# Mutating a nanobody against an Armatimonadota peroxiredoxin

Target, a peroxiredoxin family protein from an Armatimonadota bacterium: MAALEPGSKAPDFALTATDGSTYRLSDLVKNGPVVLFFYKRECPVCQMAAPFMQKFEDAYSGSGFSILGIAQNEKEETIAFAREHGITFPVLLDSNGYKVSKAYGLTAVPTTFLVDSSGTIRHTVVSWSRPGLNAVSEAVAQLTQKPVVPISVEGDGAPDFRPG

Starting nanobody (VHH): QVQLQESGGGLVQSGGSLRLSCAASRNSSNFFLMGWYRQAPGNQRELVASILLYGSAFYVDSVKGRFTISRDIAENTVYLQMNSLNPEDTAVYYCKGSVIEGSDLYTYWGKGTQVTVSS

A model of the two together, with the target as the first chain:
């Protein structure tokens, strides 16, 4: 099993967010690029990554861009994690059988995908990778015509790479 | 061993201000994330604000516009400026620091400092 690679079609899904709303990937990509951040609360790399991933929401929201968390935890745990780590983007629940996580070929958490408006995966970042996440941010900035905001910079206390 | 020490708590009238400080022991690494949490009697500890080493700050809705988190990287210290305080802000405030050493994530908590806002 391997995470879906750039060039693959992103499997469509519909999941319920922690607020009860339903999100469908095929609807969101019509508005612009979508970042999918797959995680679980027990993962220390996910705990480190979460405040950095919030920078996508802060930098690029409002231009058709979306970032979604795809959590492997139940609703209440997912709400608590978002509150603890400062996540304000929508978080969807994949706790029942991990269907979306399996469809995307997850081998580790966190794993981040960038899906463009054609529904094609443009970037896949397995685990934590500063150059990987910064490349995603550069692509999002280009697709939304916004100034690029690096997700992580040298010396910020995060490593260049950390397997999940 | 890393130790976090809060200071600046106390009693203040409603509408007043306090500035909390949290210093890490001199032999500590820089934390990639520092934050302030609070716990009122009978409640669970809750996040108030957090800040990345070279990144943006996050605030819970109840304190946005009133509280400001900042850090002094050279002094390995995080601050919480608390303005327009009201009695609902009364709690013990705890400092938290998170660091990566090698491949391990470590989280440290201070002992807390009491903030009491009188009406």
């Amino acid at each position: 099993m391997a995470a879906l690679e750039p060039g693959s079609k992103a499997p469509d899904f519909a999941l319920t967010a922690t607020d009860g709303s339903t999100y469908r990937l095929s609807d969101l990509v019509k508005n612009g690029p979508v970042v999918l951040f797959f995680y679980k609360r027990e993962c220390p790399v996910c705990q480190m990554a979460a405040p950095f991933m919030q920078k996508f929401e802060d930098a690029y929201s409002g231009s058709g861009f979306s970032i979604l968390g795809i959590a492997q935890n139940e609703k209440e745990e997912t709400i608590a994690f978002a509150r603890e780590h400062g996540i304000t983007f929508p978080v969807l629940l994949d706790s029942n059988g991990y269907k979306v996580s399996k469809a995307y070929g997850l081998t580790a958490v966190p794993t981040t995908f960038l899906v463009d408006s054609s529904g094609t995966i443009r970037h896949t970042v397995v685990s934590w990778s500063r150059p990987g996440l910064n490349a995603v941010s550069e692509a999002v900035a280009q697709l939304t015509q916004k100034p690029v905001v690096p997700i992580s910079v040298e010396g910020d206390g995060a490593p260049d790479f950390r397997p999940g | 061993q890393v130790q976090l020490q809060e200071s600046g708590g106390g009693l203040v009238q409603s509408g007043g201000s306090l500035r909390l400080s949290c210093a890490a022991s001199r032999n500590s690494s820089n934390f990639f994330l520092m934050g302030w949490y609070r716990q009122a009697p009978g409640n669970q500890r809750e996040l108030v604000a957090s800040i990345l080493l070279y990144g943006s700050a996050f605030y819970v809705d109840s304190v946005k516009g009133r509280f400001t988190i900042s850090r002094d990287i050279a002094e390995n210290t995080v601050y919480l400026q608390m303005n327009s305080l009201n009695p609902e802000d009364t709690a013990v405030y705890y400092c938290k620091g998170s660091v990566i050493e090698g491949s391990d994530l470590y989280t440290y908590w201070g002992k807390g400092t009491q903030v009491t806002v009188s009406s």

The site combined a helical surface, including the target's M48, P51, F52 and E84, with loops around its G86 and D156. The nanobody's F32, L33, L52 and I100 lay against the nonpolar part, while its Y37 and K96 made polar bonds to the target's E84.

Every structure and every effect on binding described here was a computed prediction, and none was measured. Residues are numbered sequentially along each chain, without an antibody numbering scheme, and mutations always refer to the nanobody.

## The tip of CDR2

Y54D seemed to help predicted binding greatly. The tyrosine had rested on the target's V153, G155 and D156, whereas the aspartate formed a salt bridge with the target's K55. Pairing with the lysine was probably worth more than laying a ring against an acidic loop. This mutant became the current lead.

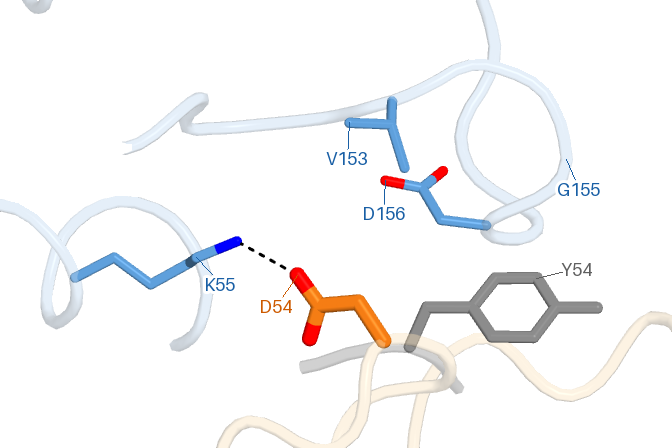
Y54D with the target's K55, V153, G155 and D156, showing the old side chain in gray, the new one in orange and target residues in blue. Here and below, any dashes link polar atoms that lie close in one sampled model; a bond that most other predictions lack is treated as absent in the text.

## CDR1 and CDR3

The N30K/S103D mutant was predicted to bind more tightly than the current lead. Position 30, in CDR1, had no consistent contact before or after, and position 103, in CDR3, kept its backbone hydrogen bond to the target's R162. A negative charge near that arginine may have helped, but the mutations were not tested separately. Both were carried forward.

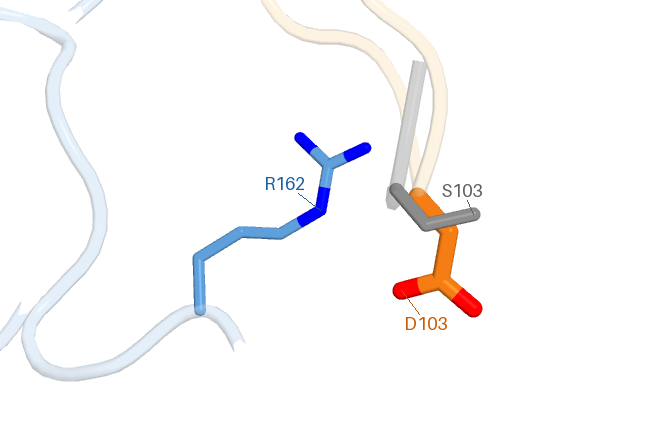
S103D beside the target's R162.

With F32Q/L105E, predicted binding fell sharply. F32 in CDR1 had packed against the target's M48, F52 and G157, and L105 in CDR3 against its P44. The mutant could not be placed reliably on the target, so its contacts were unknown. Putting polar groups on a nonpolar surface was a plausible cause, though either mutation could have been responsible. Neither was kept.

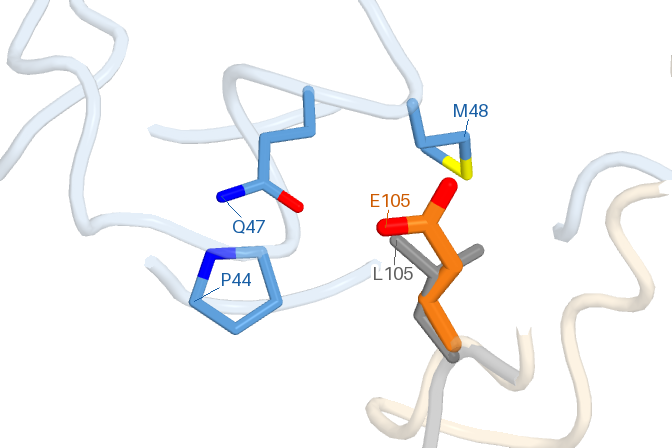
L105E near the target's P44, Q47 and M48, with the mutant overlaid on the earlier design's pose.

D104L appeared to do great harm to modelled binding and was dropped. Aspartate and leucine alike only grazed the target's R162, so the contacts did not explain the loss. The aspartate may have supplied longer-range attraction or supported the shape of CDR3.

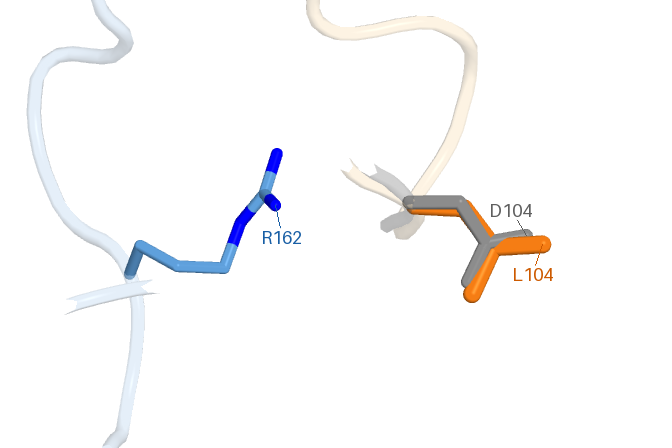
D104L beside the target's R162.

## The flank of CDR2

The F58I complex was predicted to be much weaker than that of the current lead. The phenylalanine had spanned the target's Q54, G86 and T88. Isoleucine kept Q54 and touched P51, but lost the other two. Elsewhere, the nanobody's S56 gained a hydrogen bond to the target's K55, and its L105 met the target's Q47. These gains apparently could not replace a broad, flat ring, and F58 stayed.

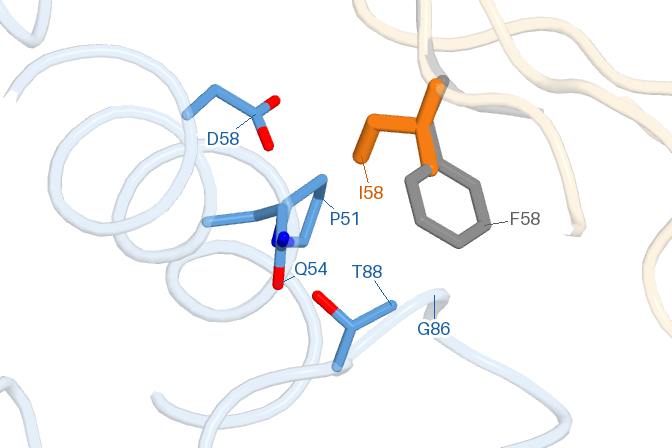
F58I among the target's P51, Q54, D58, G86 and T88.

Computed binding also dropped steeply with F58L, which was rejected. Leucine retained only the target's G86, giving up its Q54 and T88. Since both leucine and isoleucine are hydrophobic, the pair suggested that this position depended on shape and reach as well.

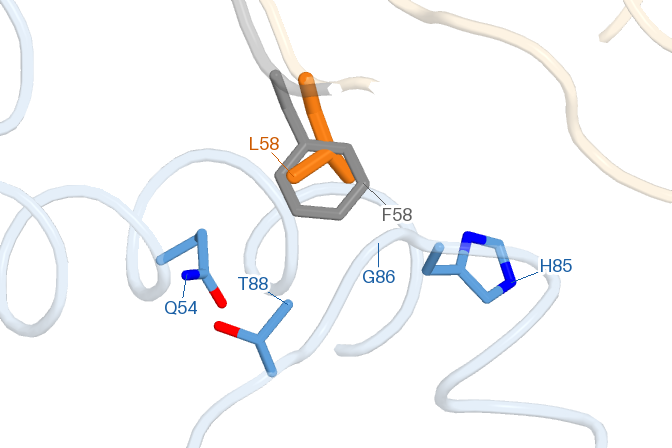
F58L with the target's Q54, H85, G86 and T88.

## The helical face and the loop at G86

I100M, in CDR3, seemed to improve predicted binding. Both side chains packed on the target's M48. The nanobody's L105 gained contact with the target's Q47, while its D103 lost the backbone hydrogen bond to the target's R162. Unbranched, flexible methionine may have fitted the surface better, although the contacts gave no clear reason. The mutation joined the current lead.

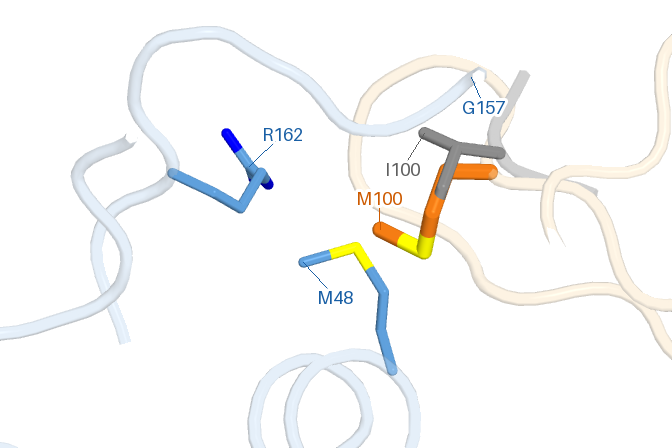
I100M near the target's M48, G157 and R162.

The L52M/L105I mutant was expected to bind far less tightly than the current lead. In CDR2, methionine touched the same target residues as leucine had: P51, F52 and K55. Position 105 shifted from the target's Q47 to its P44 and M48. The nanobody's Y37 and M100 gained packing on the target's E84 and P159, respectively, but its D54 came close to the target's D156. Repulsion between those acids may have contributed. The loss could not be assigned to either mutation, and both were discarded.

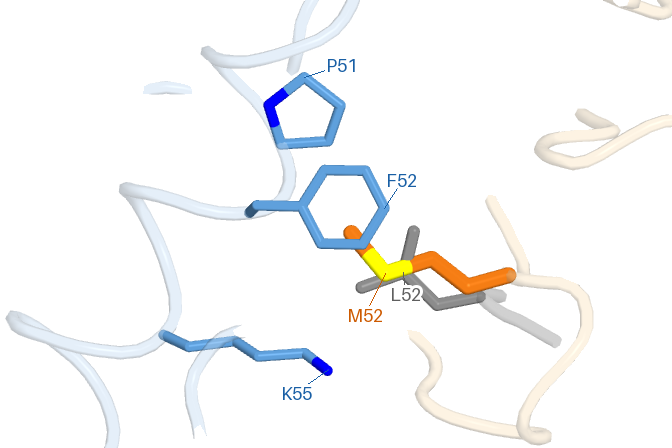
L52M against the target's P51, F52 and K55.

Predicted binding went down with F58M. Methionine held on to the target's G86 but lost its T88. In the framework, the nanobody's Y37 gained packing on the target's E84, and its Q44 made a hydrogen bond to the target's R83. Even a long, flexible side chain apparently could not cover what the ring had, and the current lead was unchanged.

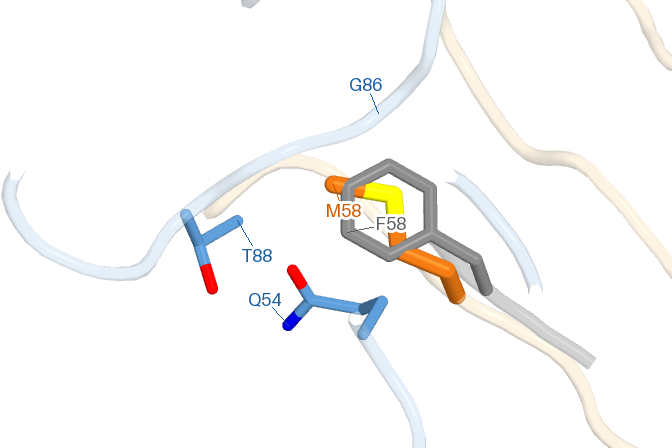
F58M with the target's Q54, G86 and T88.

F58N seemed to weaken modelled binding too, and was set aside. Asparagine traded packing on the target's G86 and T88 for a hydrogen bond to the G86 backbone, and the nanobody's Y37 again packed on the target's E84. Each of these replacements for F58 had lost T88, which supported the idea that the ring's coverage mattered.

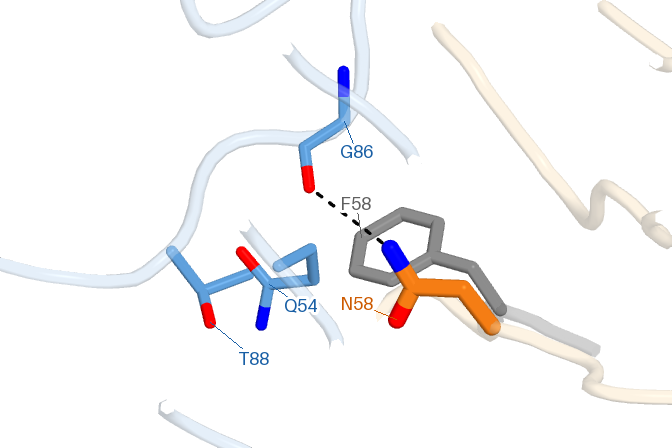
F58N with the target's Q54, G86 and T88.

## CDR contacts around the target's G155–R162 stretch

The F32E/D103W complex was predicted to be far weaker than that of the current lead. F32 had sat on the target's M48, F52 and G157, while D103 had only brushed its R162. No trustworthy bound arrangement emerged for the mutant. A charge on the nonpolar patch could have been costly, as could a bulky tryptophan in place of an acid near arginine. Neither mutation was retained.

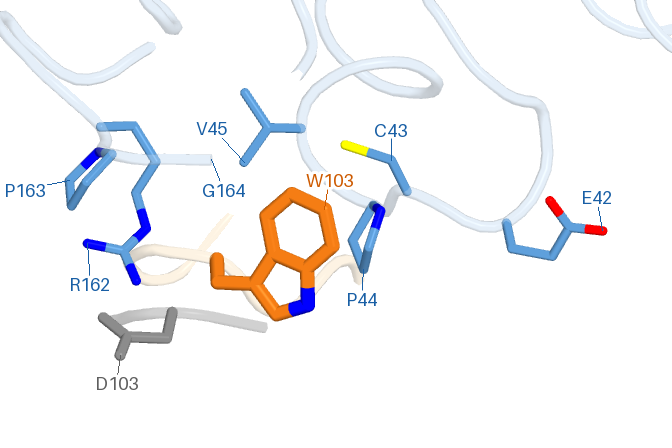
D103W near the target's E42–V45 and R162–G164, with the mutant overlaid on the earlier design's pose.

With L53R/S98A, predicted binding rose. In CDR2, arginine preserved leucine's packing on the target's D156 and added a hydrogen bond to the backbone of its G155. Position 98, in CDR3, made no lasting contact either way, while the nanobody's M100 gained the target's P44. A positive hydrogen-bond donor plausibly suited the acidic loop, but an indirect effect of S98A could not be excluded. Both entered the current lead.

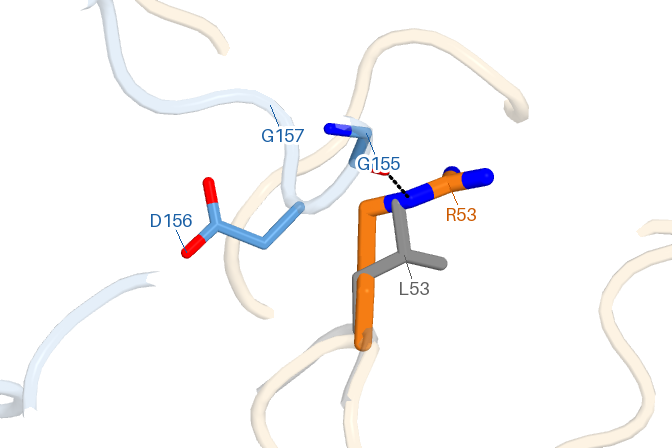
L53R beside the target's G155, D156 and G157.

## CDR2 and CDR3 along the helical face

L52N appeared to damage predicted binding severely. Leucine had packed against the target's P51, F52 and K55, which the smaller, polar asparagine scarcely reached. The nanobody's D54 also approached the target's like-charged D156, as it had with L52M/L105I. Leucine probably filled this spot and may have helped to position CDR2, and it was kept.

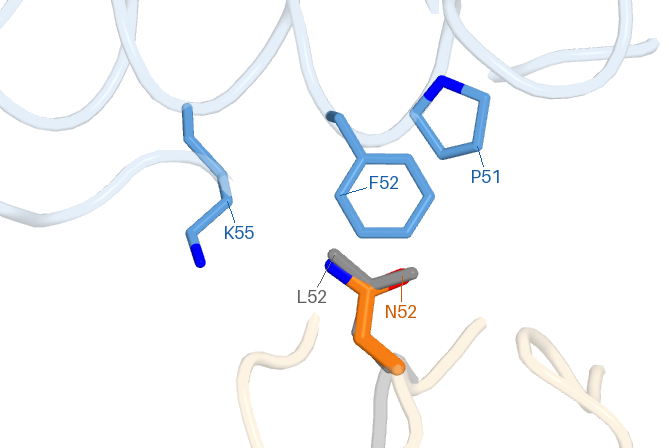
L52N with the target's P51, F52 and K55.

The D54Y/L105T mutant was computed to bind much less tightly than the current lead and was not adopted. Tyrosine returned to the target's V153, G155 and D156, giving up the salt bridge to its K55. Threonine packed on the target's P44 and hydrogen-bonded to its backbone, but lost leucine's contacts with the target's Q47 and M48. The earlier Y54D result implicated the missing salt bridge, while the share of L105T remained unknown.

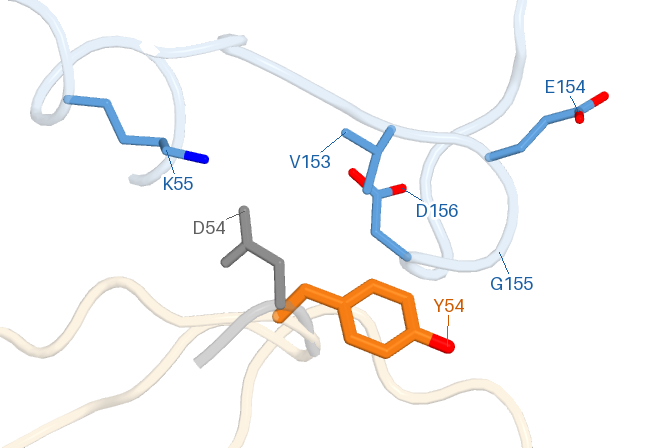
D54Y with the target's K55 and V153–D156.

Predicted binding stayed about level with M100F. Phenylalanine kept methionine's contacts with the target's P44, V45 and M48 and extended to its P159 and R162, but the nanobody's L52 lost the target's P51. The gain and loss may have offset each other. M100 remained in the current lead.

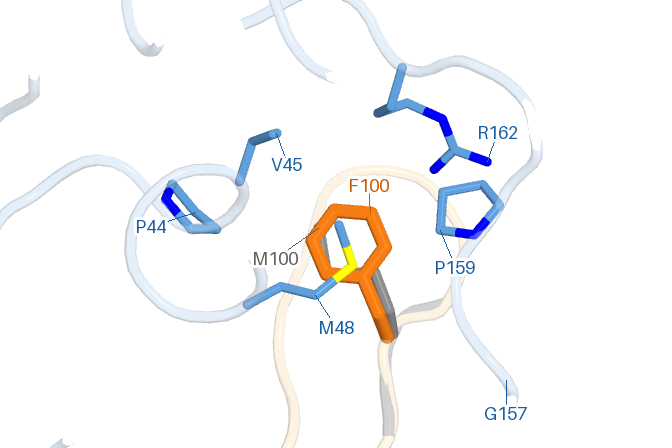
M100F among the target's P44, V45, M48, G157, P159 and R162.

## What the target wanted from a binder

The best design overall carried N30K/L53R/Y54D/S98A/I100M/S103D. It had a confidently modelled interface and was predicted to bind far better than the starting nanobody.

Final sequence: QVQLQESGGGLVQSGGSLRLSCAASRNSSKFFLMGWYRQAPGNQRELVASILRDGSAFYVDSVKGRFTISRDIAENTVYLQMNSLNPEDTAVYYCKGAVMEGDDLYTYWGKGTQVTVSS

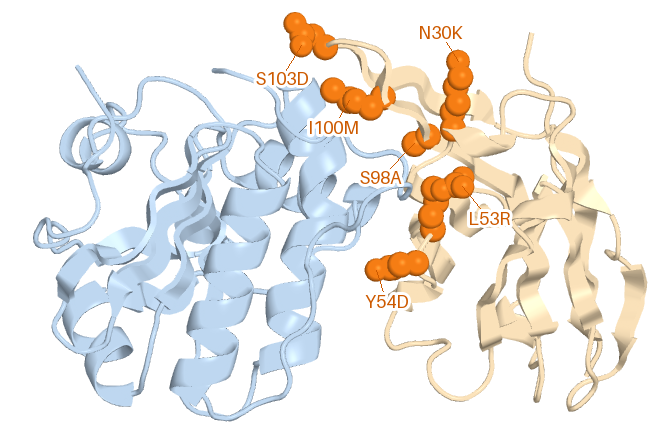
The final complex, with the target in pale blue, the nanobody in pale orange and side chains that differ from the start as orange spheres.

The predictions favored a nonpolar core, with the nanobody's F32, L33, L52, M100 and L105 covering the target's surface from P44 to F52. Leucine suited position 52, and methionine or phenylalanine suited position 100. The cases for F32 and L105 rested on their contacts and on double mutants. At position 58, phenylalanine across the target's Q54, G86 and T88 outdid every replacement tried.

Around that core, they favored complementary charges, most clearly the nanobody's D54 against the target's K55. In the final model, the nanobody's R53 lay on the target's G155 and D156, and its D103 formed a salt bridge with the target's R162, though each had arrived with a second mutation. The nanobody's Y37 and K96 held the target's E84 but were never varied.

The predictions argued against polar or charged groups in the core, losing the ring at position 58, replacing D104 with leucine, and probably crowding the nanobody's D54 against the target's D156. Extra contacts alone did not guarantee better predicted binding.